Nanobody replacements against a Roseateles carboxypeptidase regulatory-like domain

A binding site made of β-strands rich in glycine, alanine and valine offers few groups for charge pairing. A binder must cover its low, largely nonpolar surface while satisfying the backbone and polar side chains around it. That was the problem posed here by a carboxypeptidase regulatory-like domain-containing protein from unclassified Roseateles. All structures and effects on binding were computed, and none was checked by experiment.

Target sequence: MRQNAAILALALMPMTVHAKCGELTYLLEGQIEDRSGRPAAGALVGASWMEGGQPAGPAIAVADRAGRYRLSVQFRPNDDMPLQGEACADRLDRVGVVAYLGRQRSTPIQVSISGIRQQLPKLRIDGASVSP

Starting nanobody (VHH): EVQLQASGGGLVQAGGSLRLSCAASGSVLWLYAKAWYRQSPGKERELVAKSFFDSTSYADSVKGRFTISNDAAKNTVDLQMNSLKPEDTAVYYCNALVFRVDDGGVYRKEVWGQGTQVTVSS

Predicted structure:
């Protein structure tokens, strides 16, 4: 019996029922300004986060003419599907966000995430240069 | 190209302190996951400390003695090593996951620095 269990486990590995919790999409919005407080139109915004203790990302967006951006973060929970009646627990809890325009970047910030849709703090391109 | 430059190693008496520094150069938008590893002769490279945002973790053998810190404005990461012991003798390497920017956009890259020797004498 134990010898046959090893063969069955190998045969079932591609079809295992250890299902992971489904992907969640977070919509994170915000505004980017240049040093003078004007909209940073066309700025690139990058976000990173953790999945199962490992860095994930980037998610990328481009700011519009009003300096507004919308990041779509597709978060992959690391949980197996929970027992009956329970929701998946793993959530996007924090993101790191940085903006870039004209060889300059914002200071990266870390933001706590509390919902599927959230307004992020304003980012400012503060003149820190990105080396060539 | 992104390069990491590790510095600050040297010879120190047991009980002493050293501060290692690792600085990024090249087209680096942000160092967002940072680590220090070390390797003693005849052993495999081991993780010493890592940092991601405000989150830090340490190998058990260095907890309470070593502190990882970073400066996002300068794209640097440091390792303050206090109460050094002879068993801390090793080549120390910095490692980072960077956001790099180029014509194709922003992407993730893993980069290693050159090692810096730390020798702790009795």
């Amino acid at each position: 019996m134990r010898q046959n269990a090893a063969i069955l486990a190998l045969a079932l590995m591609p079809m295992t029922v250890h299902a992971k919790c489904g992907e969640l999409t977070y919509l994170l919005e915000g505004q980017i300004e240049d040093r003078s407080g004007r909209p940073a139109a066309g700025a690139l915004v990058g976000a990173s986060w953790m999945e199962g203790g490992q860095p994930a990302g980037p998610a990328i967006a481009v700011a519009d003419r009003a300096g507004r951006y919308r990041l779509s973060v597709q978060f992959r929970p690391n949980d197996d599907m929970p027992l009956q009646g329970e929701a998946c627990a793993d959530r996007l809890d924090r993101v790191g966000v940085v903006a870039y325009l004209g060889r300059q970047r914002s200071t990266p910030i870390q933001v706590s995430i509390s919902g599927i849709r959230q307004q992020l703090p304003k980012l400012r391109i503060d003149g820190a240069s990105v080396s060539p | 190209e992104v390069q990491l430059q590790a510095s600050g190693g040297g010879l120190v008496q047991a009980g002493g302190s050293l501060r290692l520094s690792c600085a990024a150069s090249g087209s680096v938008l942000w160092l967002y996951a940072k680590a220090w590893y070390r390797q003693s002769p005849g052993k495999e490279r081991e993780l010493v400390a890592k940092s991601f945002f405000d989150s830090t973790s340490y190998a058990d053998s260095v907890k309470g003695r070593f502190t990882i810190s970073n400066d996002a404005a300068k794209n640097t990461v440091d390792l303050q090593m206090n109460s050094l012991k002879p068993e801390d003798t090793a080549v120390y390497y910095c490692n980072a996951l960077v956001f790099r920017v180029d014509d194709g956009g922003v992407y993730r890259k893993e980069v290693w620095g050159q090692g810096t020797q730390v020798t702790v004498s009795s």

Residues were numbered sequentially along each chain, without an antibody scheme. Each mutant was made from and compared with the baseline, the best design up to that point.

Mutant 1. Gly26Phe/Asp54Phe replaced a CDR1 glycine that grazed target Ser131 and Pro132 and a CDR2 aspartate that hydrogen-bonded to target Gln110. The mutant underperformed the starting design in silico by a wide margin and was dropped. It had no reliable bound model. Losing the aspartate's polar contact or adding bulk at either position could have been responsible.

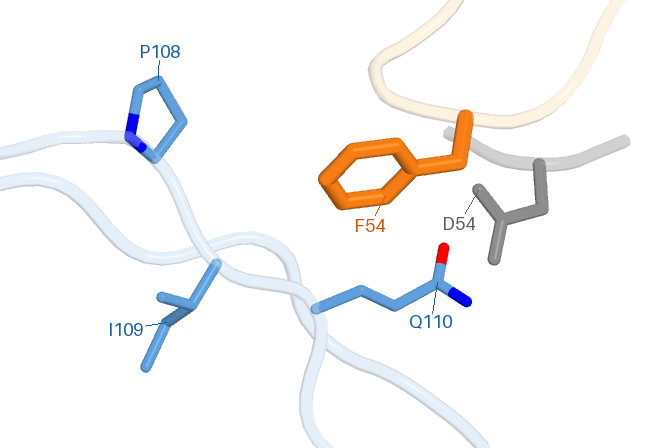
Asp54Phe beside target Pro108, Ile109 and Gln110, with the old side chain gray, the new one orange and target residues blue. These views use one predicted model apiece and draw its polar contacts as dashes; the text goes by what most predictions agree on, which may be fewer bonds.

Mutant 2. Tyr32Trp/Asp54Phe/Arg108Asn altered all three CDRs. Tyr32 had rested on target Ser48 and Pro55, Asp54 had bonded to target Gln110, and Arg108 to the target backbone at Pro55 and Gly57. The combination was computed to be strongly unfavorable, and its placement on the target was uncertain. Asp54Phe, shared with the previous mutant, came under suspicion, although the shorter asparagine might also have fallen short of the arginine's partners.

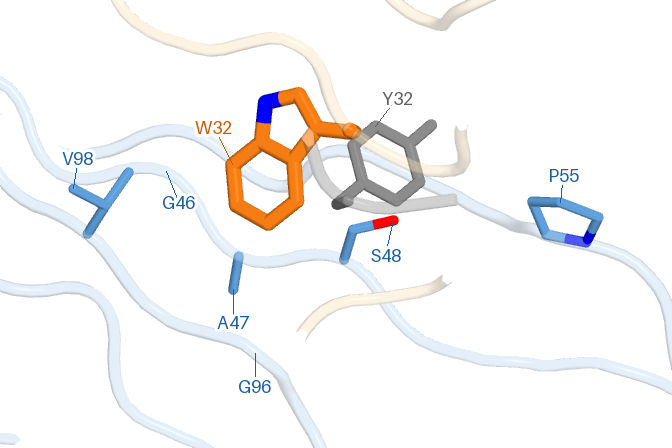
Tyr32Trp with nearby target residues, including Ser48, Pro55 and Val98.

Mutant 3. Phe53Ala removed a CDR2 ring that lay against target Val95, Gly96 and Gln110. This single replacement greatly underperformed in silico and yielded no dependable complex. Glycine leaves a strand's surface open for a partner's side chain to cover, and a methyl group was probably too small for that job.

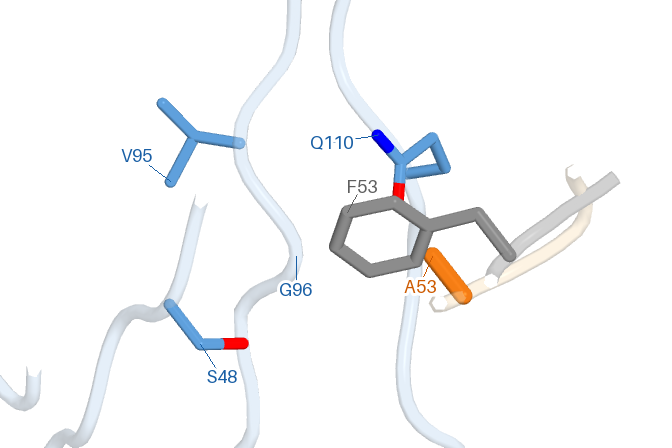
Phe53Ala among target Ser48, Val95, Gly96 and Gln110.

Mutant 4. Tyr32Pro/Phe99Trp/Lys109Glu changed the tyrosine on target Ser48 and Pro55, a CDR3 phenylalanine on target Ala47, Ser48 and Pro58, and a lysine with no lasting target contact. The mutant outperformed the start in silico and became the baseline. Trp99 kept the phenylalanine's partners and added target Gly46 and Val98, while binder Val101 gained target Val130. Pro32 only brushed target Ser48, and Glu109 found no regular partner. Wider coverage of the strands by the indole was a plausible explanation, but the replacements were not tested separately.

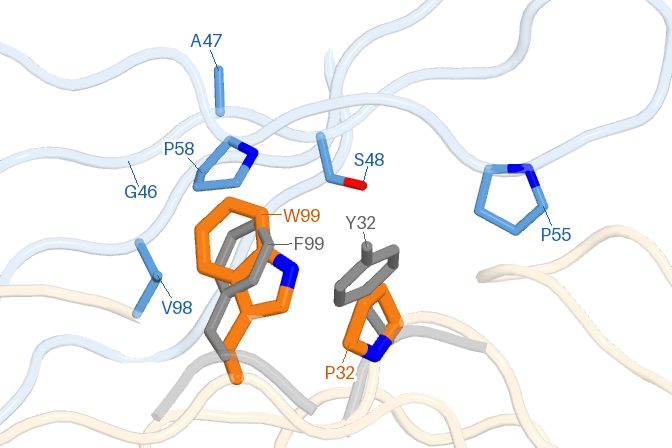
Phe99Trp and Tyr32Pro with target Gly46, Ala47, Ser48, Pro55, Pro58 and Val98.

Mutant 5. Ser27Ile/Val28Trp/Asp54Asn was made on this new baseline. There, Ser27 hydrogen-bonded to the target backbone at Ser131 and Pro132, Val28 skimmed target Val130, and Asp54 formed a salt bridge with target Arg94 and a hydrogen bond with target Gln110. The computed effect was highly unfavorable, with no well-defined binding geometry. Isoleucine lacks a hydroxyl and asparagine a charge, so lost polar contacts may have mattered, as may the tryptophan's bulk.

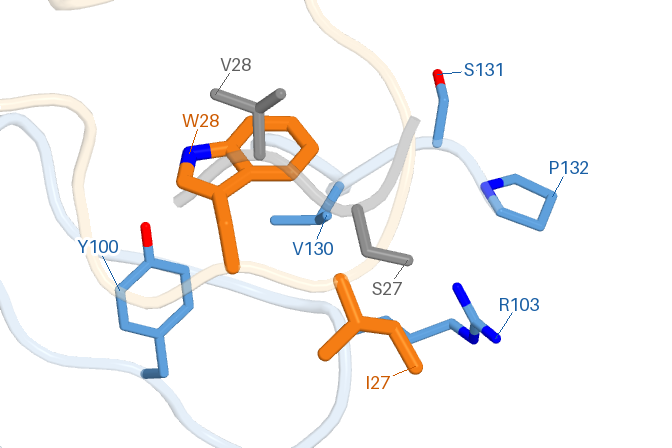
Ser27Ile and Val28Trp near target Tyr100, Arg103, Val130, Ser131 and Pro132.

Mutant 6. Phe52Tyr added a hydroxyl to a CDR2 ring that sat against target Ser48, Trp49, Met50 and Pro55. In silico, the mutant underperformed severely and could not be placed with confidence. A hydroxyl needs room and is costly to strip of water, which may have made it a poor fit among these mostly nonpolar neighbors.

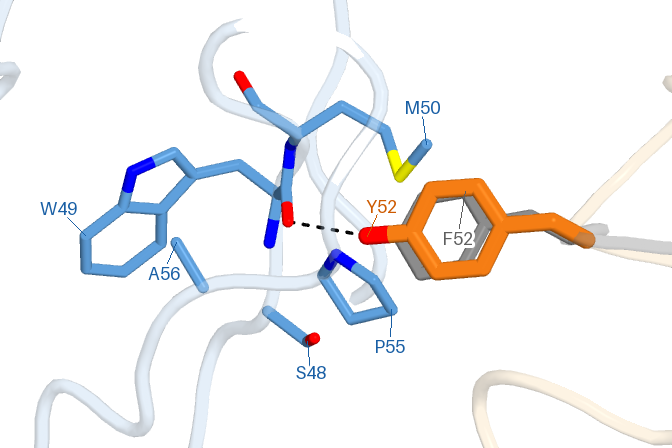
Phe52Tyr alongside target Ser48, Trp49, Met50, Pro55 and Ala56.

Mutant 7. Trp30Leu/Val106Trp shrank a CDR1 residue spanning target Gly96, Val97, Val98 and Pro108 and enlarged a CDR3 residue in light contact with target Leu44 and Ile60. The pair was computed to be very unfavorable, and no trustworthy complex emerged. Leucine probably could not cover the area under the indole, though crowding at binder position 106 was also possible.

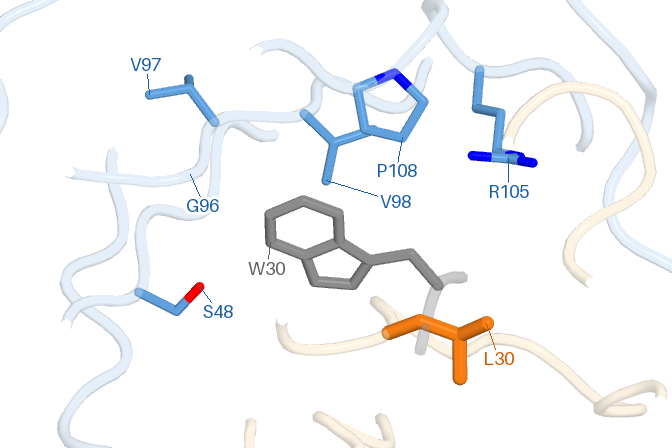
Trp30Leu with target residues including Gly96, Val97, Val98 and Pro108.

Mutant 8. Ser55Thr/Leu97Phe replaced a CDR2 serine that just reached target Arg94 and a CDR3 leucine resting on target Pro55. The mutant underperformed in silico. Thr55 hydrogen-bonded to target Arg94 and Phe97 stayed on the proline, while binder Leu29 gained a backbone bond to target Tyr100 and binder Arg108 reached target Ala56. However, Ser27 lost its bond to target Ser131, and Leu29 its packing on target Val98 and Arg105. The losses in CDR1 apparently outweighed the gains.

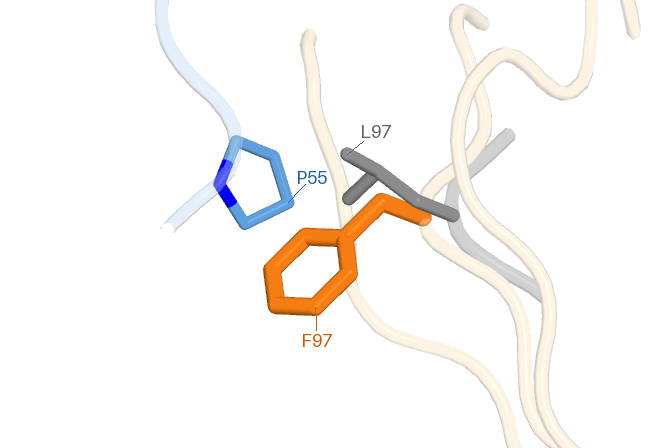
Leu97Phe next to target Pro55.

Mutant 9. Val101Phe enlarged a CDR3 side chain that lay against target Tyr100 and Val130. Computation found the replacement strongly unfavorable and left the bound arrangement unresolved. Both side chains are hydrophobic, so size or shape was the likelier problem.

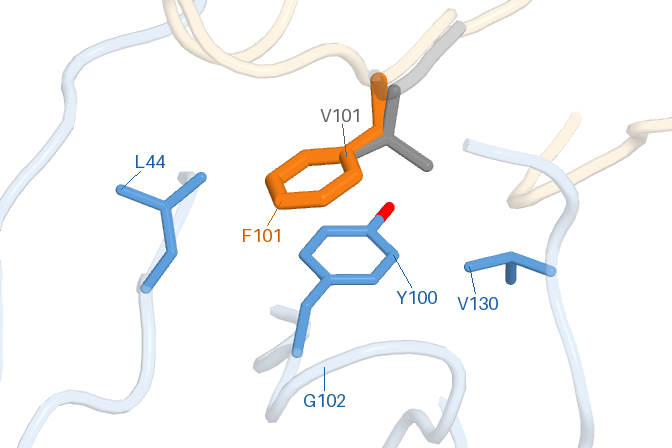
Val101Phe among target Leu44, Tyr100, Gly102 and Val130.

Mutant 10. Ser27Tyr changed only the serine that bonded to the target backbone at Ser131 and Pro132. It underperformed the baseline heavily in silico, without a credible bound structure. Tyrosine retains a hydroxyl but holds it much farther from the main chain, suggesting that this position needed a short polar group.

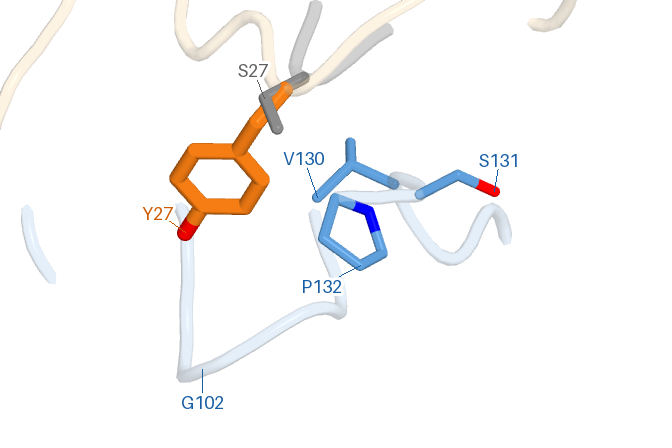
Ser27Tyr near target Gly102, Val130, Ser131 and Pro132.

Mutant 11. Ser27Val/Ala33Ile/Val106Glu replaced the same serine and two residues with marginal contacts, Ala33 by target Pro55 and Val106 by target Leu44 and Ile60. The set was computed to be highly unfavorable, and its contacts could not be reliably assigned. Loss of the serine's hydrogen bonding fitted the earlier results at that position, but a bulkier residue 33 or a charge beside the target's aliphatic patch could also have contributed.

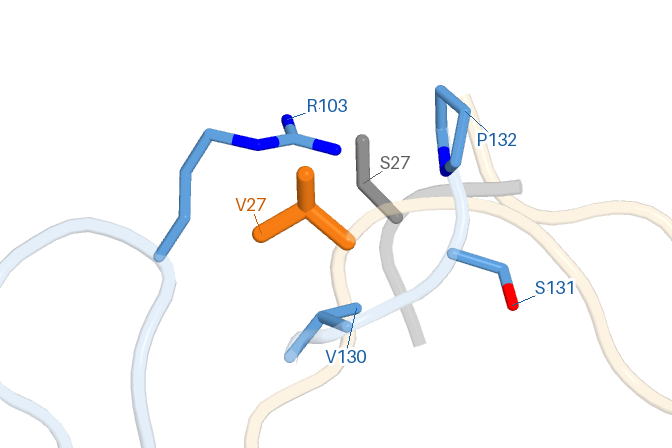
Ser27Val beside target Arg103, Val130, Ser131 and Pro132.

Mutant 12. Phe53Leu put a branched aliphatic side chain in place of the ring on target Gly96 and Gln110. The mutant outperformed the baseline in silico by a large margin and was carried forward. Leu53 kept the same partners, binder Asp54 regained a backbone hydrogen bond to target Gln110, and binder Trp30 lost contact with target Val97. These small differences did not fully explain so large a gain. Leucine may have covered the patch that alanine could not while letting CDR2 settle better than phenylalanine did.

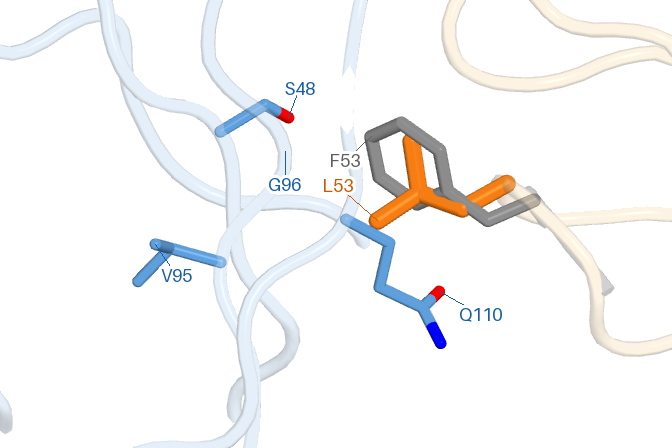
Phe53Leu among target Ser48, Val95, Gly96 and Gln110.

Mutant 13. Trp30Phe/Trp99Phe reduced two indoles to phenyl rings. Trp30 had covered target Ser48, Gly96, Val98 and Pro108, and Trp99 had covered target Gly46, Ala47, Ser48, Pro58 and Val98. The change was computed to be very unfavorable, with no convincing model of the complex. Aromatic character alone seemed insufficient, and ring area probably mattered, although the penalty could not be divided between the positions.

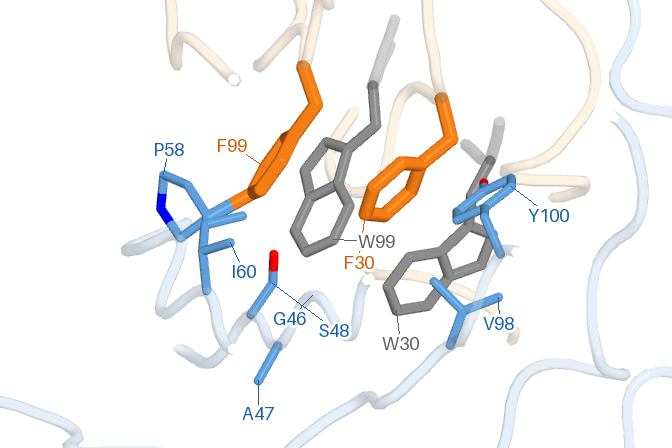
Trp30Phe and Trp99Phe with target residues including Gly46, Ala47, Ser48, Pro58 and Val98.

Mutant 14. Gly26Arg/Val28Ile/Gly105Ile altered peripheral residues: Gly26 grazed target Ser131 and Pro132, Val28 brushed target Val130, and Gly105 had no persistent partner. In silico, the mutant fell far short of the baseline, and its position on the target was indeterminate. The sparse original contacts did not explain this. Glycine permits backbone angles that most residues resist, so a loop may have been distorted.

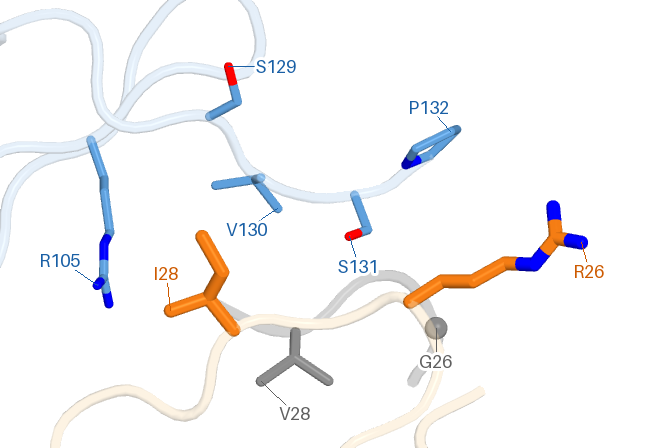
Gly26Arg and Val28Ile, laid onto the earlier design's pose, near target Arg105, Ser129, Val130, Ser131 and Pro132.

Mutant 15. Phe52Tyr recurred, now alongside Leu53, with the original ring still against target Ser48, Trp49, Met50 and Pro55. It was computed to be unfavorable, though by less than before. This time a bound model showed Tyr52 hydrogen-bonding to target Ser48 and the backbone of target Trp49 while keeping most of the packing. Binder Ser55, however, lost the hydrogen bond to target Arg94 that it made in this baseline. The new bonds presumably did not repay that loss and the cost of burying a hydroxyl.

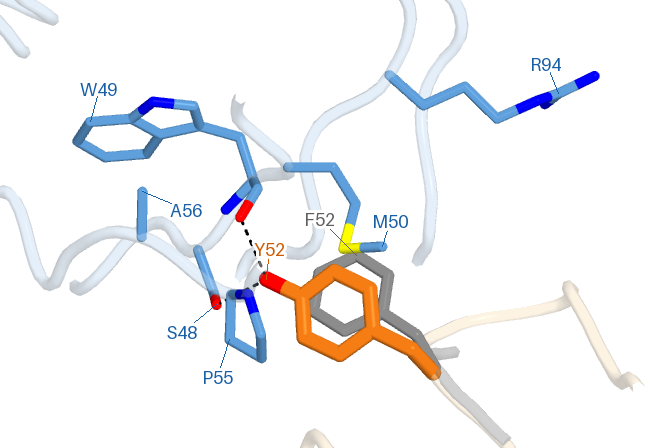
Phe52Tyr with target Ser48, Trp49, Met50, Pro55, Ala56 and Arg94.

Mutant 16. Val28Ala/Leu53Val/Asp54Val replaced the valine skimming target Val130, the leucine on target Gly96 and Gln110, and the aspartate that touched and backbone-bonded to the same glutamine. The mutant greatly underperformed in silico. The nanobody shifted on the target: Ala28 lost contact, Val53 kept only target Gly96, and Val54 met target Gln110 without the hydrogen bond. Ser27 also lost its bond to target Ser131, and Leu29 its packing on target Val98 and Arg105. Short, β-branched residues in CDR2 may have unseated the binder, though Val28Ala could have shared the blame.

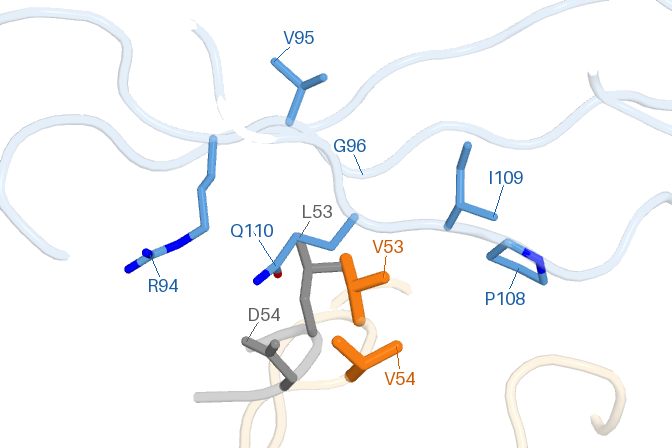
Leu53Val and Asp54Val near target Arg94, Val95, Gly96, Pro108, Ile109 and Gln110.

Mutant 17. Leu53Lys exchanged the leucine on target Gly96 and Gln110 for a longer, positively charged side chain. The replacement was computed to be strongly unfavorable and gave no reliable binding geometry. Burying a charge over the strand, near the like charge of target Arg94, was a likely cause.

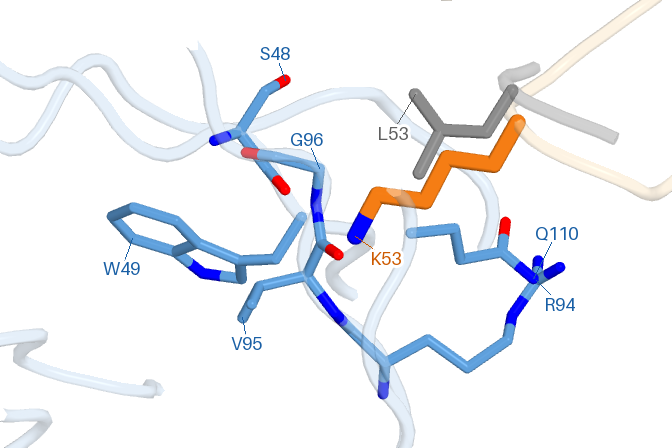
Leu53Lys, laid onto the earlier design's pose, with target residues including Arg94, Val95, Gly96 and Gln110.

Mutant 18. Gly105Ser/Val106Ile changed adjacent CDR3 residues, a glycine without a regular target contact and a valine that by now rested on target Ile60. The mutant outperformed the baseline in silico, and both replacements were kept. Ile106 reached target Leu44 and Pro58 as well as Ile60, Ser105 lightly touched target Leu44 and Ile60, and binder Leu53 gained target Val95. A modest extension of nonpolar surface probably suited this patch, although the serine's share was not isolated.

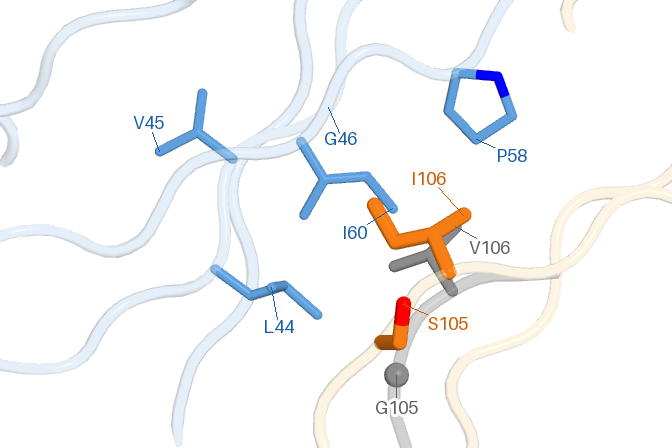
Val106Ile and Gly105Ser beside target Leu44, Val45, Gly46, Pro58 and Ile60.

Mutant 18 was the best design overall, carrying Tyr32Pro/Phe53Leu/Phe99Trp/Gly105Ser/Val106Ile/Lys109Glu. It far outperformed the starting nanobody in silico, and its interface was predicted with confidence.

Final sequence: EVQLQASGGGLVQAGGSLRLSCAASGSVLWLPAKAWYRQSPGKERELVAKSFLDSTSYADSVKGRFTISNDAAKNTVDLQMNSLKPEDTAVYYCNALVWRVDDGSIYREEVWGQGTQVTVSS

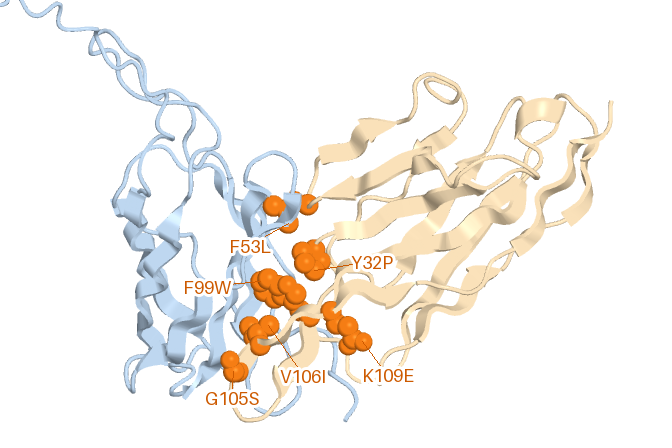
The whole final complex, with the target pale blue, the binder pale orange and side chains that differ from the start shown as orange spheres.

For this target, the predictions favored a closely fitted hydrophobic center. Binder Trp30 and Trp99 spread broad rings over the strands around target Gly46, Ser48, Gly96 and Val98, and binder Phe52 did better without a hydroxyl. At binder position 53, single replacements favored leucine over phenylalanine, alanine and lysine. Aliphatic side chains extended the surface: Leu29 on target Val98 and Tyr100, Leu97 on target Pro55, a compact Val101 on target Leu44 and Tyr100, and Ile106 on target Leu44, Pro58 and Ile60.

Around that center, the favored design kept polar contacts from Ser27 and Arg108 to the target backbone, from Asp54 to target Gln110, from Ser55 to target Arg94, and from the backbones of Leu29 and Ala73 to target Arg105. In the binder, the predictions argued most directly against a very small or positively charged residue at 53, tyrosine at 27 or 52, and phenylalanine at 101. Mutants with several replacements also cautioned against shrinking the tryptophans or replacing Gly26 or Asp54. New hydrogen bonds brought no predicted benefit when established contacts were lost with them.